Interviewer: A phenylalanine in a target loop stands out at this site, with a binder helix lying against it. The target is the double zinc ribbon domain-containing protein from Chlamydiia, and the design is a 63-residue minibinder.

The target sequence is: MKILSTVSDNLIRFFYPAYCLHCDERVEKAHHLLCSSCFQQLEWIDRSQRCPRCWGPKKCSRCLPLHPHRSLFEPCGPILDLHREFLKTKRGKTLASLMVFALSKTSWPFPEVIVPLIESPFPKQEPLYYLGKEFASLLSCSLSLPNSTLQDKKVLLITDILWKAEELIKEKQRLADFFPEKIFTFALIDQRS

The starting binder is: MARFRDEFDEDFDDLEARMSPSERRAVDEAIDYLIIPPEEWISAKRDLYRLLLYQKRQAERAA

Modelled complex:
Amino acid sequence: MKILSTVSDNLIRFFYPAYCLHCDERVEKAHHLLCSSCFQQLEWIDRSQRCPRCWGPKKCSRCLPLHPHRSLFEPCGPILDLHREFLKTKRGKTLASLMVFALSKTSWPFPEVIVPLIESPFPKQEPLYYLGKEFASLLSCSLSLPNSTLQDKKVLLITDILWKAEELIKEKQRLADFFPEKIFTFALIDQRS
Amino acid sequence: MARFRDEFDEDFDDLEARMSPSERRAVDEAIDYLIIPPEEWISAKRDLYRLLLYQKRQAERAA
């Protein structure tokens, strides 16, 4: 298994050159999904133009239940190509690395448990489960679903696309029933209007 | 922003010396995966090392 994966990765990339998902130019290394130029075009959300509590539009009136929260990317540009590829392959290393980098810029306490926003009865079939797993692995912390192991833990609840704040707020309320010490939220791409 | 953080920052060499070999490799991999340009490596590594150090300190207090 591991041996086969290592050999086939190198051979496939040598015979099948990798191309940038956004501009289709060749990339320097097999594991890069974007070229350097497109990586620099990633549209990080400018916090000065957002609600400081929920990172929603200015004049957000429903922000307190979501606080503390951070949304990482505007719903445009190369992040959409990265997300589409992630949905196809469930390979989340690049997105998880972006999330670790974003976390390093916060003043939040270090998360002890990562919880992905998954409402499906089959969470291991969801791509977000594998993004959360990779993210937790990079942080050397736990991945968990909602259960009693959250008690007294600093929990970081993650989602890939935030369509409506209510979905995160509902899940925060669910997690609160397990008495975590604190709940923070990350959304990779913010689609709120 | 970088100048303000440098005022409160520990020396980069001291931070790096506190990291295990596996932690240094993980940071190097993140730098590579994010295609961070060479002129930004020290700043990016410093932030990631601080994150790992904060994890260690928090885990010690929780014990």

How do they meet?

Designer: All structures and binding effects here are computed, not measured. That phenylalanine is target F110, and the binder's fourth helix touches it through L51, Y54, Q55 and Q58. Elsewhere, binder L34 in the third helix lies against target F39, S97, L98 and F101, with binder I35 also reaching F39. Binder E29, D32 and D47 form salt bridges to target K93, K29 and K105, respectively. Each step makes replacements in the parent, meaning the best design so far, and is judged against it.

Interviewer: What does Q55K do in the binder's fourth helix?

Designer: Predicted binding is much stronger. The glutamine simply rests against target F110. Lysine keeps that contact and adds hydrogen bonds to the backbone of target L139 and S140, although binder L34 loses touch with target F39. Lysine probably suits this spot because its carbon chain can lie along the ring while its amino group reaches backbone carbonyls. This design becomes the parent.

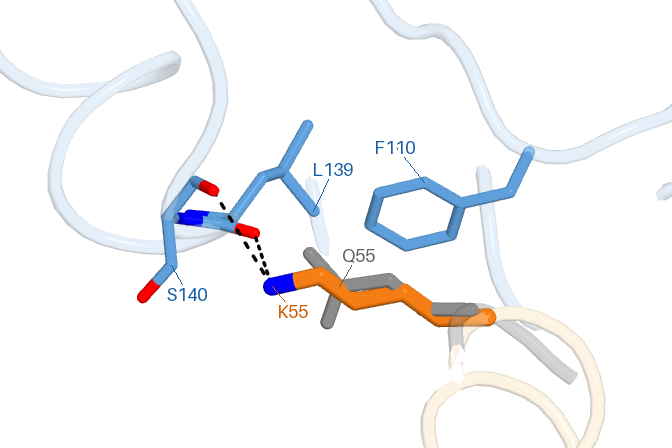
Q55K beside target F110, L139 and S140, with the old side chain in gray, the new one in orange and target residues in blue. Here and below, any dashes link polar atoms that lie close in one sampled model; only those that persist from model to model count as bonds in the text.

Interviewer: What about D32P in the third helix together with L51I in the fourth?

Designer: That design is predicted to bind far more weakly. In the parent, binder D32 pairs with target K29 and hydrogen bonds to H31 and H32, while binder L51 sits against target L103, S104 and F110. The variant has no reliable placement, so its contacts are unknown. Proline removes the charge and can disturb a helix, and isoleucine branches closer to the backbone than leucine. Either replacement could be responsible, and neither is kept.

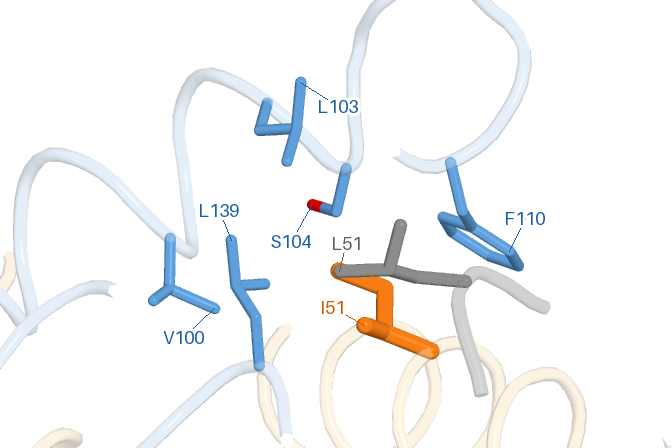
The L51I replacement near target V100, L103, S104, F110 and L139.

Interviewer: How does the binder fare with K55W and Q58W?

Designer: By the model, it is much less likely to bind. The parent's K55 hydrogen bonds to the backbone of target L139 and S140, and its Q58 to the backbone of target F110. With the tryptophans, no dependable bound arrangement emerges. Large, rigid rings may be unable to reproduce those bonds, though this step cannot separate the two positions. The parent stays.

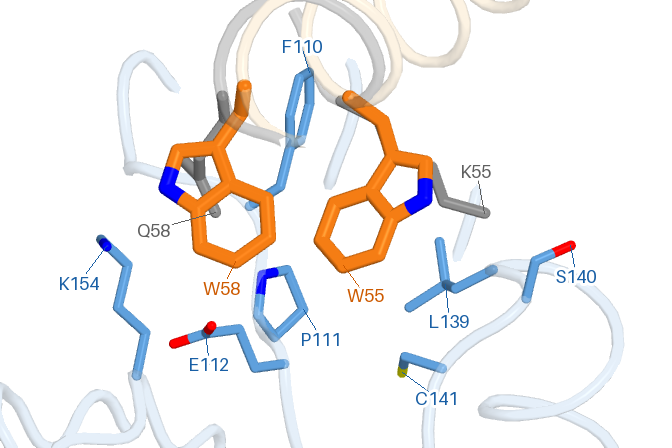
K55W and Q58W with surrounding target residues, including F110, L139, S140 and K154.

Interviewer: And L51N alone?

Designer: Predicted binding is far weaker. The binder's leucine fills a largely nonpolar space by target L103, S104 and F110, whereas the asparagine variant cannot be placed with confidence. Burying an amide is costly unless it finds hydrogen bond partners, so this position plausibly needs a hydrophobic side chain. Leucine remains.

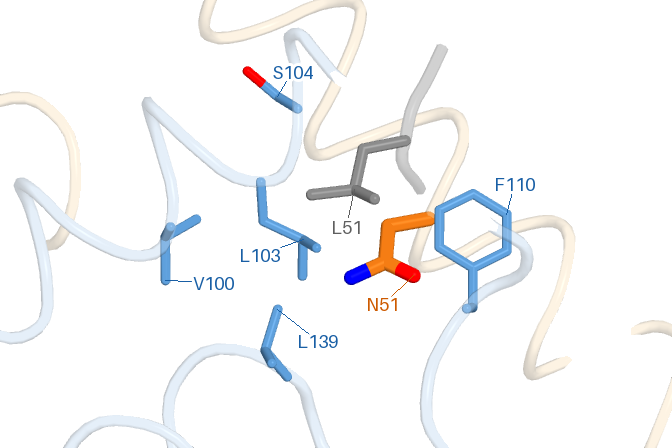
L51N among target V100, L103, S104, F110 and L139.

Interviewer: Near the binder's N terminus, what happens with F4V?

Designer: Predicted binding is about the same. Binder F4 sits in a loop and touches target S107, while the smaller valine makes no lasting contact with the target. That suggests the ring's contact contributes little. With nothing gained, the parent keeps F4.

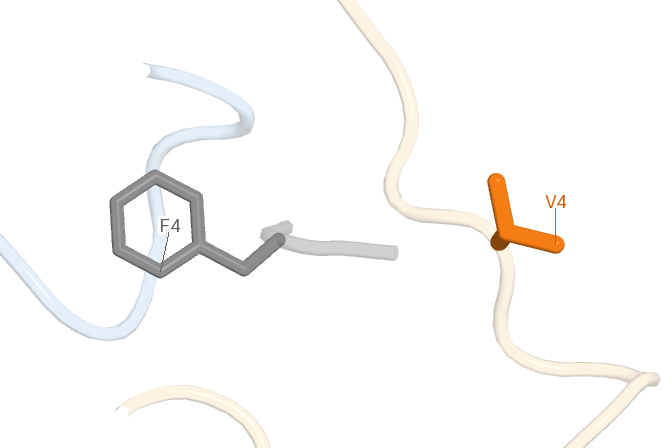
F4V with the old binder overlaid on the new pose and no target residue near enough to draw.

Interviewer: And F4Y at the same position?

Designer: It is predicted to bind about as tightly as the parent. Tyrosine lies against target T106 where phenylalanine meets S107, and binder D47 loses its close packing with target K105. The added hydroxyl seems to bring no net benefit, so the replacement is not carried forward.

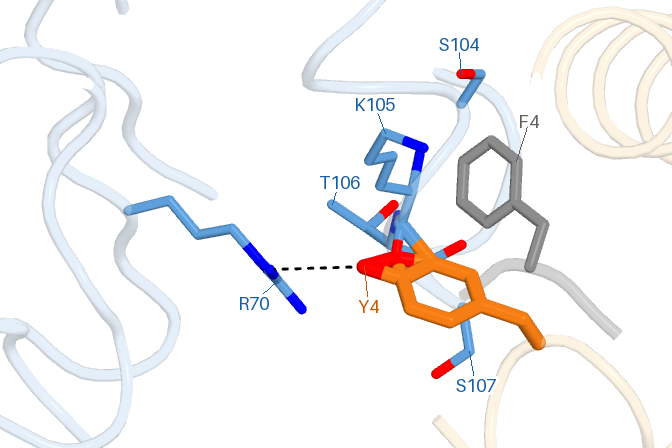
F4Y near target R70, S104, K105, T106 and S107, with the old binder overlaid on the new pose.

Interviewer: Back in the fourth helix, what comes of Q58K?

Designer: The model makes binding far less likely. Binder Q58 hydrogen bonds to the backbone of target F110 and lies against both F110 and K154. The lysine variant has no trustworthy pose. It may lose the amide's bonding geometry, and it would bring a positive charge near target K154. The parent is unchanged.

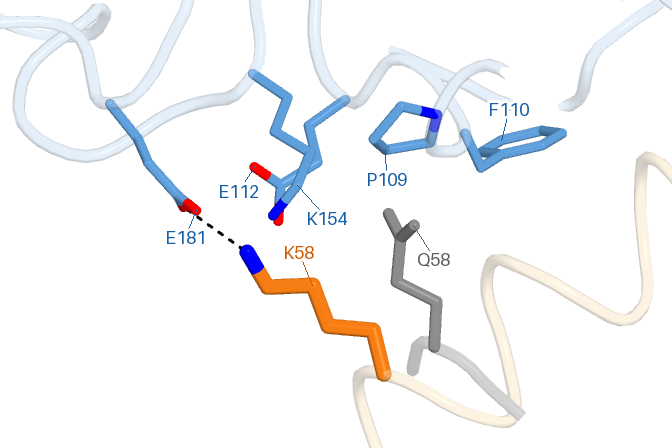
Q58K alongside target P109, F110, E112, K154 and E181.

Interviewer: What does Q58R give?

Designer: Much weaker predicted binding as well. The binder's placement is again uncertain, so nothing shows arginine taking over glutamine's bond to target F110. Arginine is a capable hydrogen bond donor, but its length and its charge near target K154 may both count against it. Q58 stays.

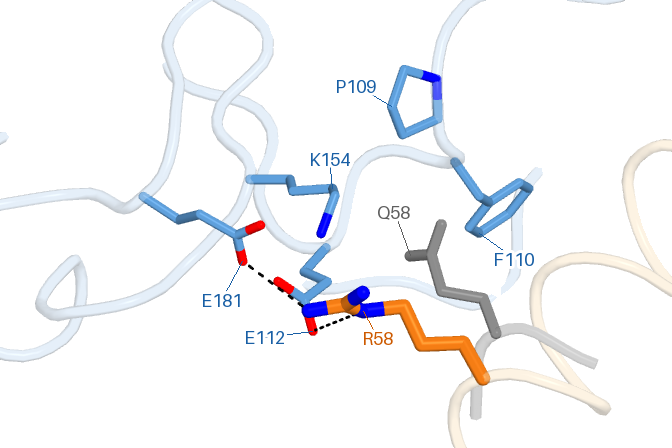
Q58R alongside target P109, F110, E112, K154 and E181.

Interviewer: How does L51A turn out?

Designer: This variant is predicted to bind far more weakly, and it settles into no convincing pose. Alanine is nonpolar and favors helices, but its methyl group probably cannot span the space that leucine fills between target L103, S104 and F110. Size appears to matter along with hydrophobicity, and the parent retains L51.

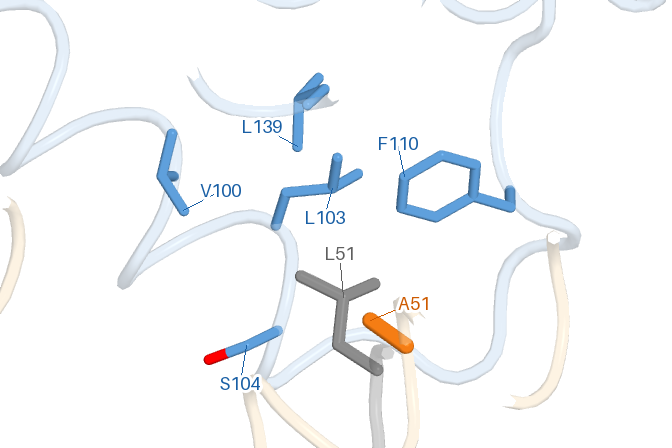
L51A among target V100, L103, S104, F110 and L139.

Interviewer: What about the charge reversal E29K in the third helix?

Designer: By the model, binding is about as likely as before. Although binder E29 forms a salt bridge in the starting design, it only grazes target K93 in this parent. Lysine puts a like charge close to K93, apparently at little cost. Meanwhile, binder L34 and L48 gain contact with target F39 and V100, and binder A44 and D47 lose packing against target F101 and K105. Those shifts may offset each other. E29 is retained.

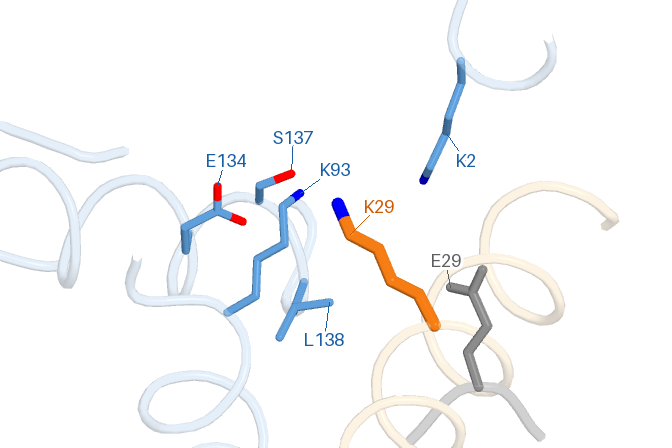
E29K with target K2, K93, E134, S137 and L138.

Interviewer: And A2M with F4L, in the binder's N-terminal loop?

Designer: Predicted binding is essentially unchanged. Neither alanine nor methionine at position 2 holds a contact with the target, and leucine at position 4 gives up the one with target S107. Binder I36 picks up a contact with target F101, without evident benefit. These two loop positions appear to matter little, and the parent stands.

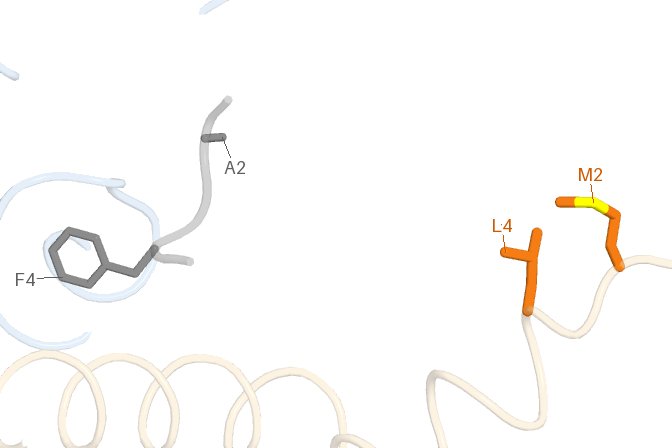
A2M and F4L with the old binder overlaid on the new pose and no target residue close enough to show.

Interviewer: What is the result of Q58E?

Designer: It is predicted to bind more weakly, though the drop is smaller than with lysine or arginine. Glutamate forms a salt bridge with target K154 but loses glutamine's packing and its hydrogen bond to the backbone of target F110. A carboxylate cannot donate a hydrogen bond as an amide can. Taken together, the variants suggest that a negative charge is better tolerated here than a positive one, but that the neutral amide fits best. Glutamine stays.

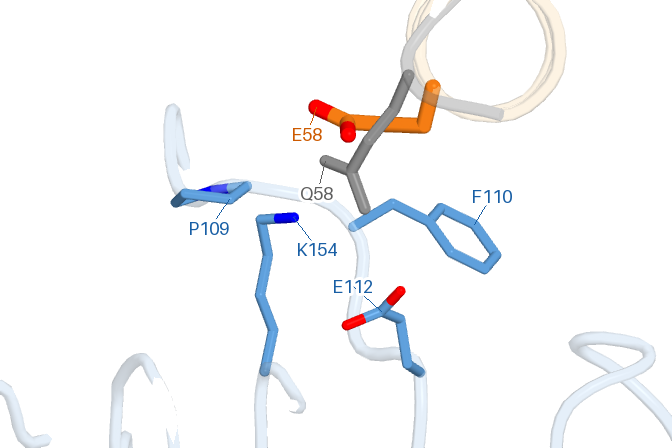
Q58E next to target P109, F110, E112 and K154.

Interviewer: How does K55R compare with the parent?

Designer: Predicted binding is weaker. Arginine still lies against target F110 and bonds to the backbone of L139, but lysine's bond to target S140 is gone. A salt bridge from binder E29 to target K93 and a contact from binder L48 to target V100 appear without making up the difference. Since the charge is the same, the shape of lysine's compact tip probably matters. K55 is kept.

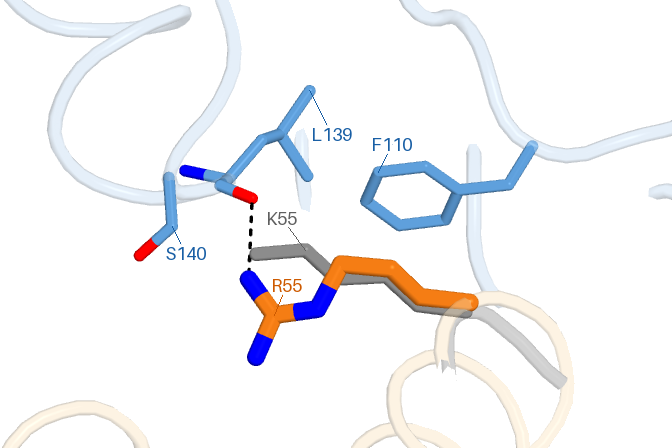
K55R beside target F110, L139 and S140.

Interviewer: What happens with L51F?

Designer: The design is far less likely to bind, according to the model. Phenylalanine keeps leucine's contacts with target L103, S104 and F110 and also reaches L139. Binder L34 and Q58 gain contact with target F39 and P109, while binder A44 and D47 lose packing with target F101 and K105. The contacts alone do not explain so large a drop. The ring may be too bulky for the helix to seat well, and the parent keeps leucine.

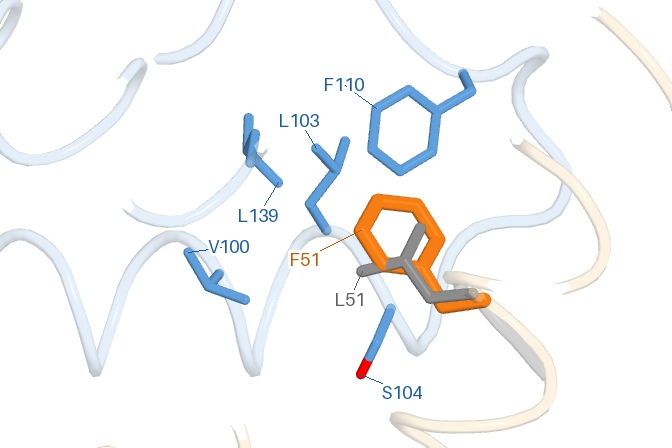
L51F among target V100, L103, S104, F110 and L139.

Interviewer: In the loop after the third helix, what does I35V do?

Designer: The binder is predicted to bind more tightly. Valine keeps isoleucine's contacts with target H32, S36 and F39 and adds a backbone hydrogen bond to S36. Being one carbon smaller may let the loop settle closer. Elsewhere, binder E29 forms its salt bridge with target K93, and binder L34 and L48 meet target F39 and F101, while binder D47 loses packing against target K105. The benefit may therefore be spread across the interface. V35 joins K55 in the new parent.

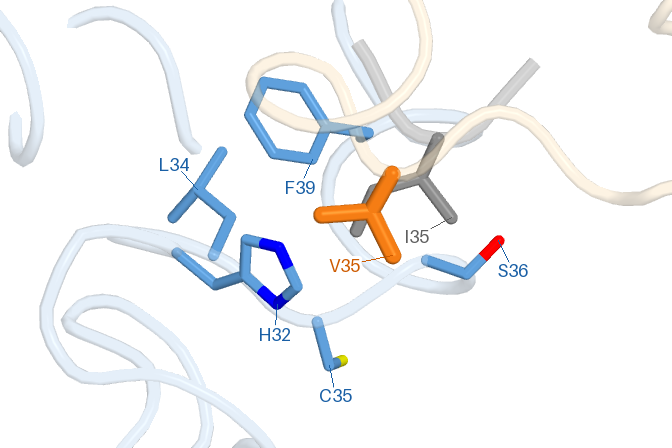
I35V with target H32, L34, C35, S36 and F39.

Interviewer: What about A26R and A30I together in the third helix?

Designer: Predicted binding is stronger. Neither alanine has a consistent target contact. Binder R26 now lies against target L138 and hydrogen bonds to its backbone and to target S140, while binder I30 meets target V100. Binder D47 also regains its packing with target K105. The longer side chains seem to reach unused surface, one offering polar bonds and the other hydrophobic contact. Neither can be credited alone, and both enter the parent.

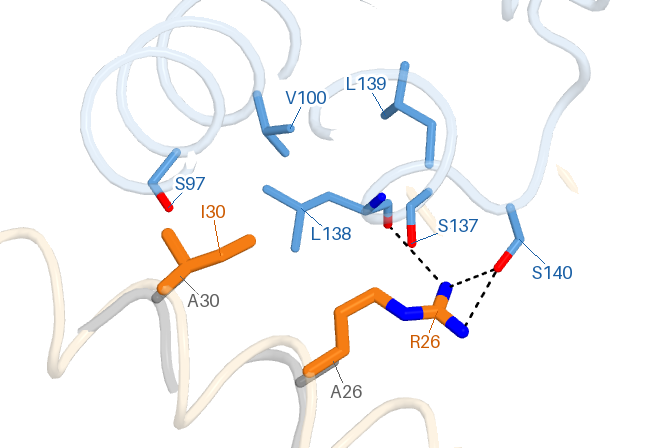
A26R and A30I facing target S97, V100, S137, L138, L139 and S140.

Interviewer: And P37N, in the loop after that helix?

Designer: It is predicted to bind much more weakly. Binder P37 only brushes target S36 and Q40. Asparagine makes a hydrogen bond to target K29, but the binder shifts position. Its E29 and I30 lose packing with target K93 and V100, and its V35 loses the backbone bond to target S36. Proline's rigidity probably holds the loop in a shape that supports those contacts, and the parent keeps it.

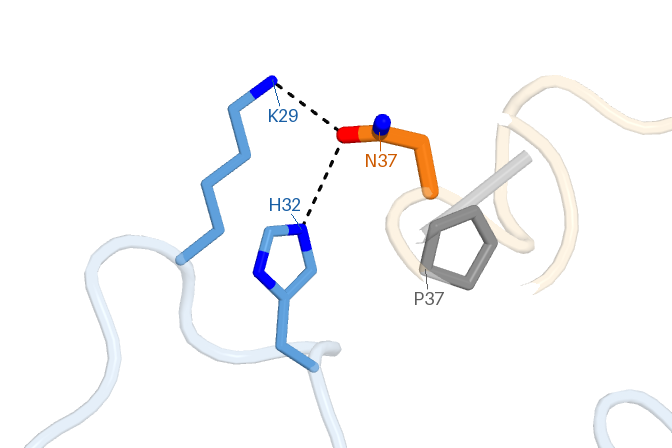
P37N near target K29 and H32, with the old binder overlaid on the new pose.

Interviewer: Which design comes out best overall?

Designer: The one carrying A26R, A30I, I35V and Q55K. It is predicted to bind far more tightly than the starting binder, and its interface is modelled with confidence.

Its sequence is: MARFRDEFDEDFDDLEARMSPSERRRVDEIIDYLVIPPEEWISAKRDLYRLLLYKKRQAERAA

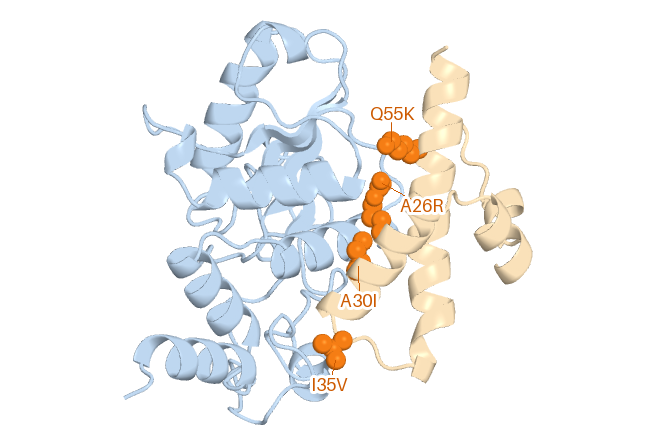
The whole final complex, with the target in pale blue, the binder in pale orange and side chains that differ from the start as orange spheres.

Interviewer: So what does this target want from a binder?

Designer: The predictions favor a close fit around target F110. That means a medium-sized hydrophobic leucine at binder position 51, a lysine at 55 that reaches the backbone of target L139 and S140, and a glutamine at 58 that bonds to the backbone of target F110. Near target S36 and F39, they favor a compact valine at binder position 35, with proline kept at 37. They also favor binder R26 and I30 as a pair, extending the interface to target L138 and V100. Binder D32 and L34 supply polar and hydrophobic contacts, though no step isolates their worth.

The predictions disfavor a tiny, polar or aromatic side chain at binder position 51, either charge at 58, arginine at 55 and asparagine at 37. They also disfavor the paired tryptophans at 55 and 58, and D32P combined with L51I. The replacements tried at binder positions 2, 4 and 29 make little difference to predicted binding.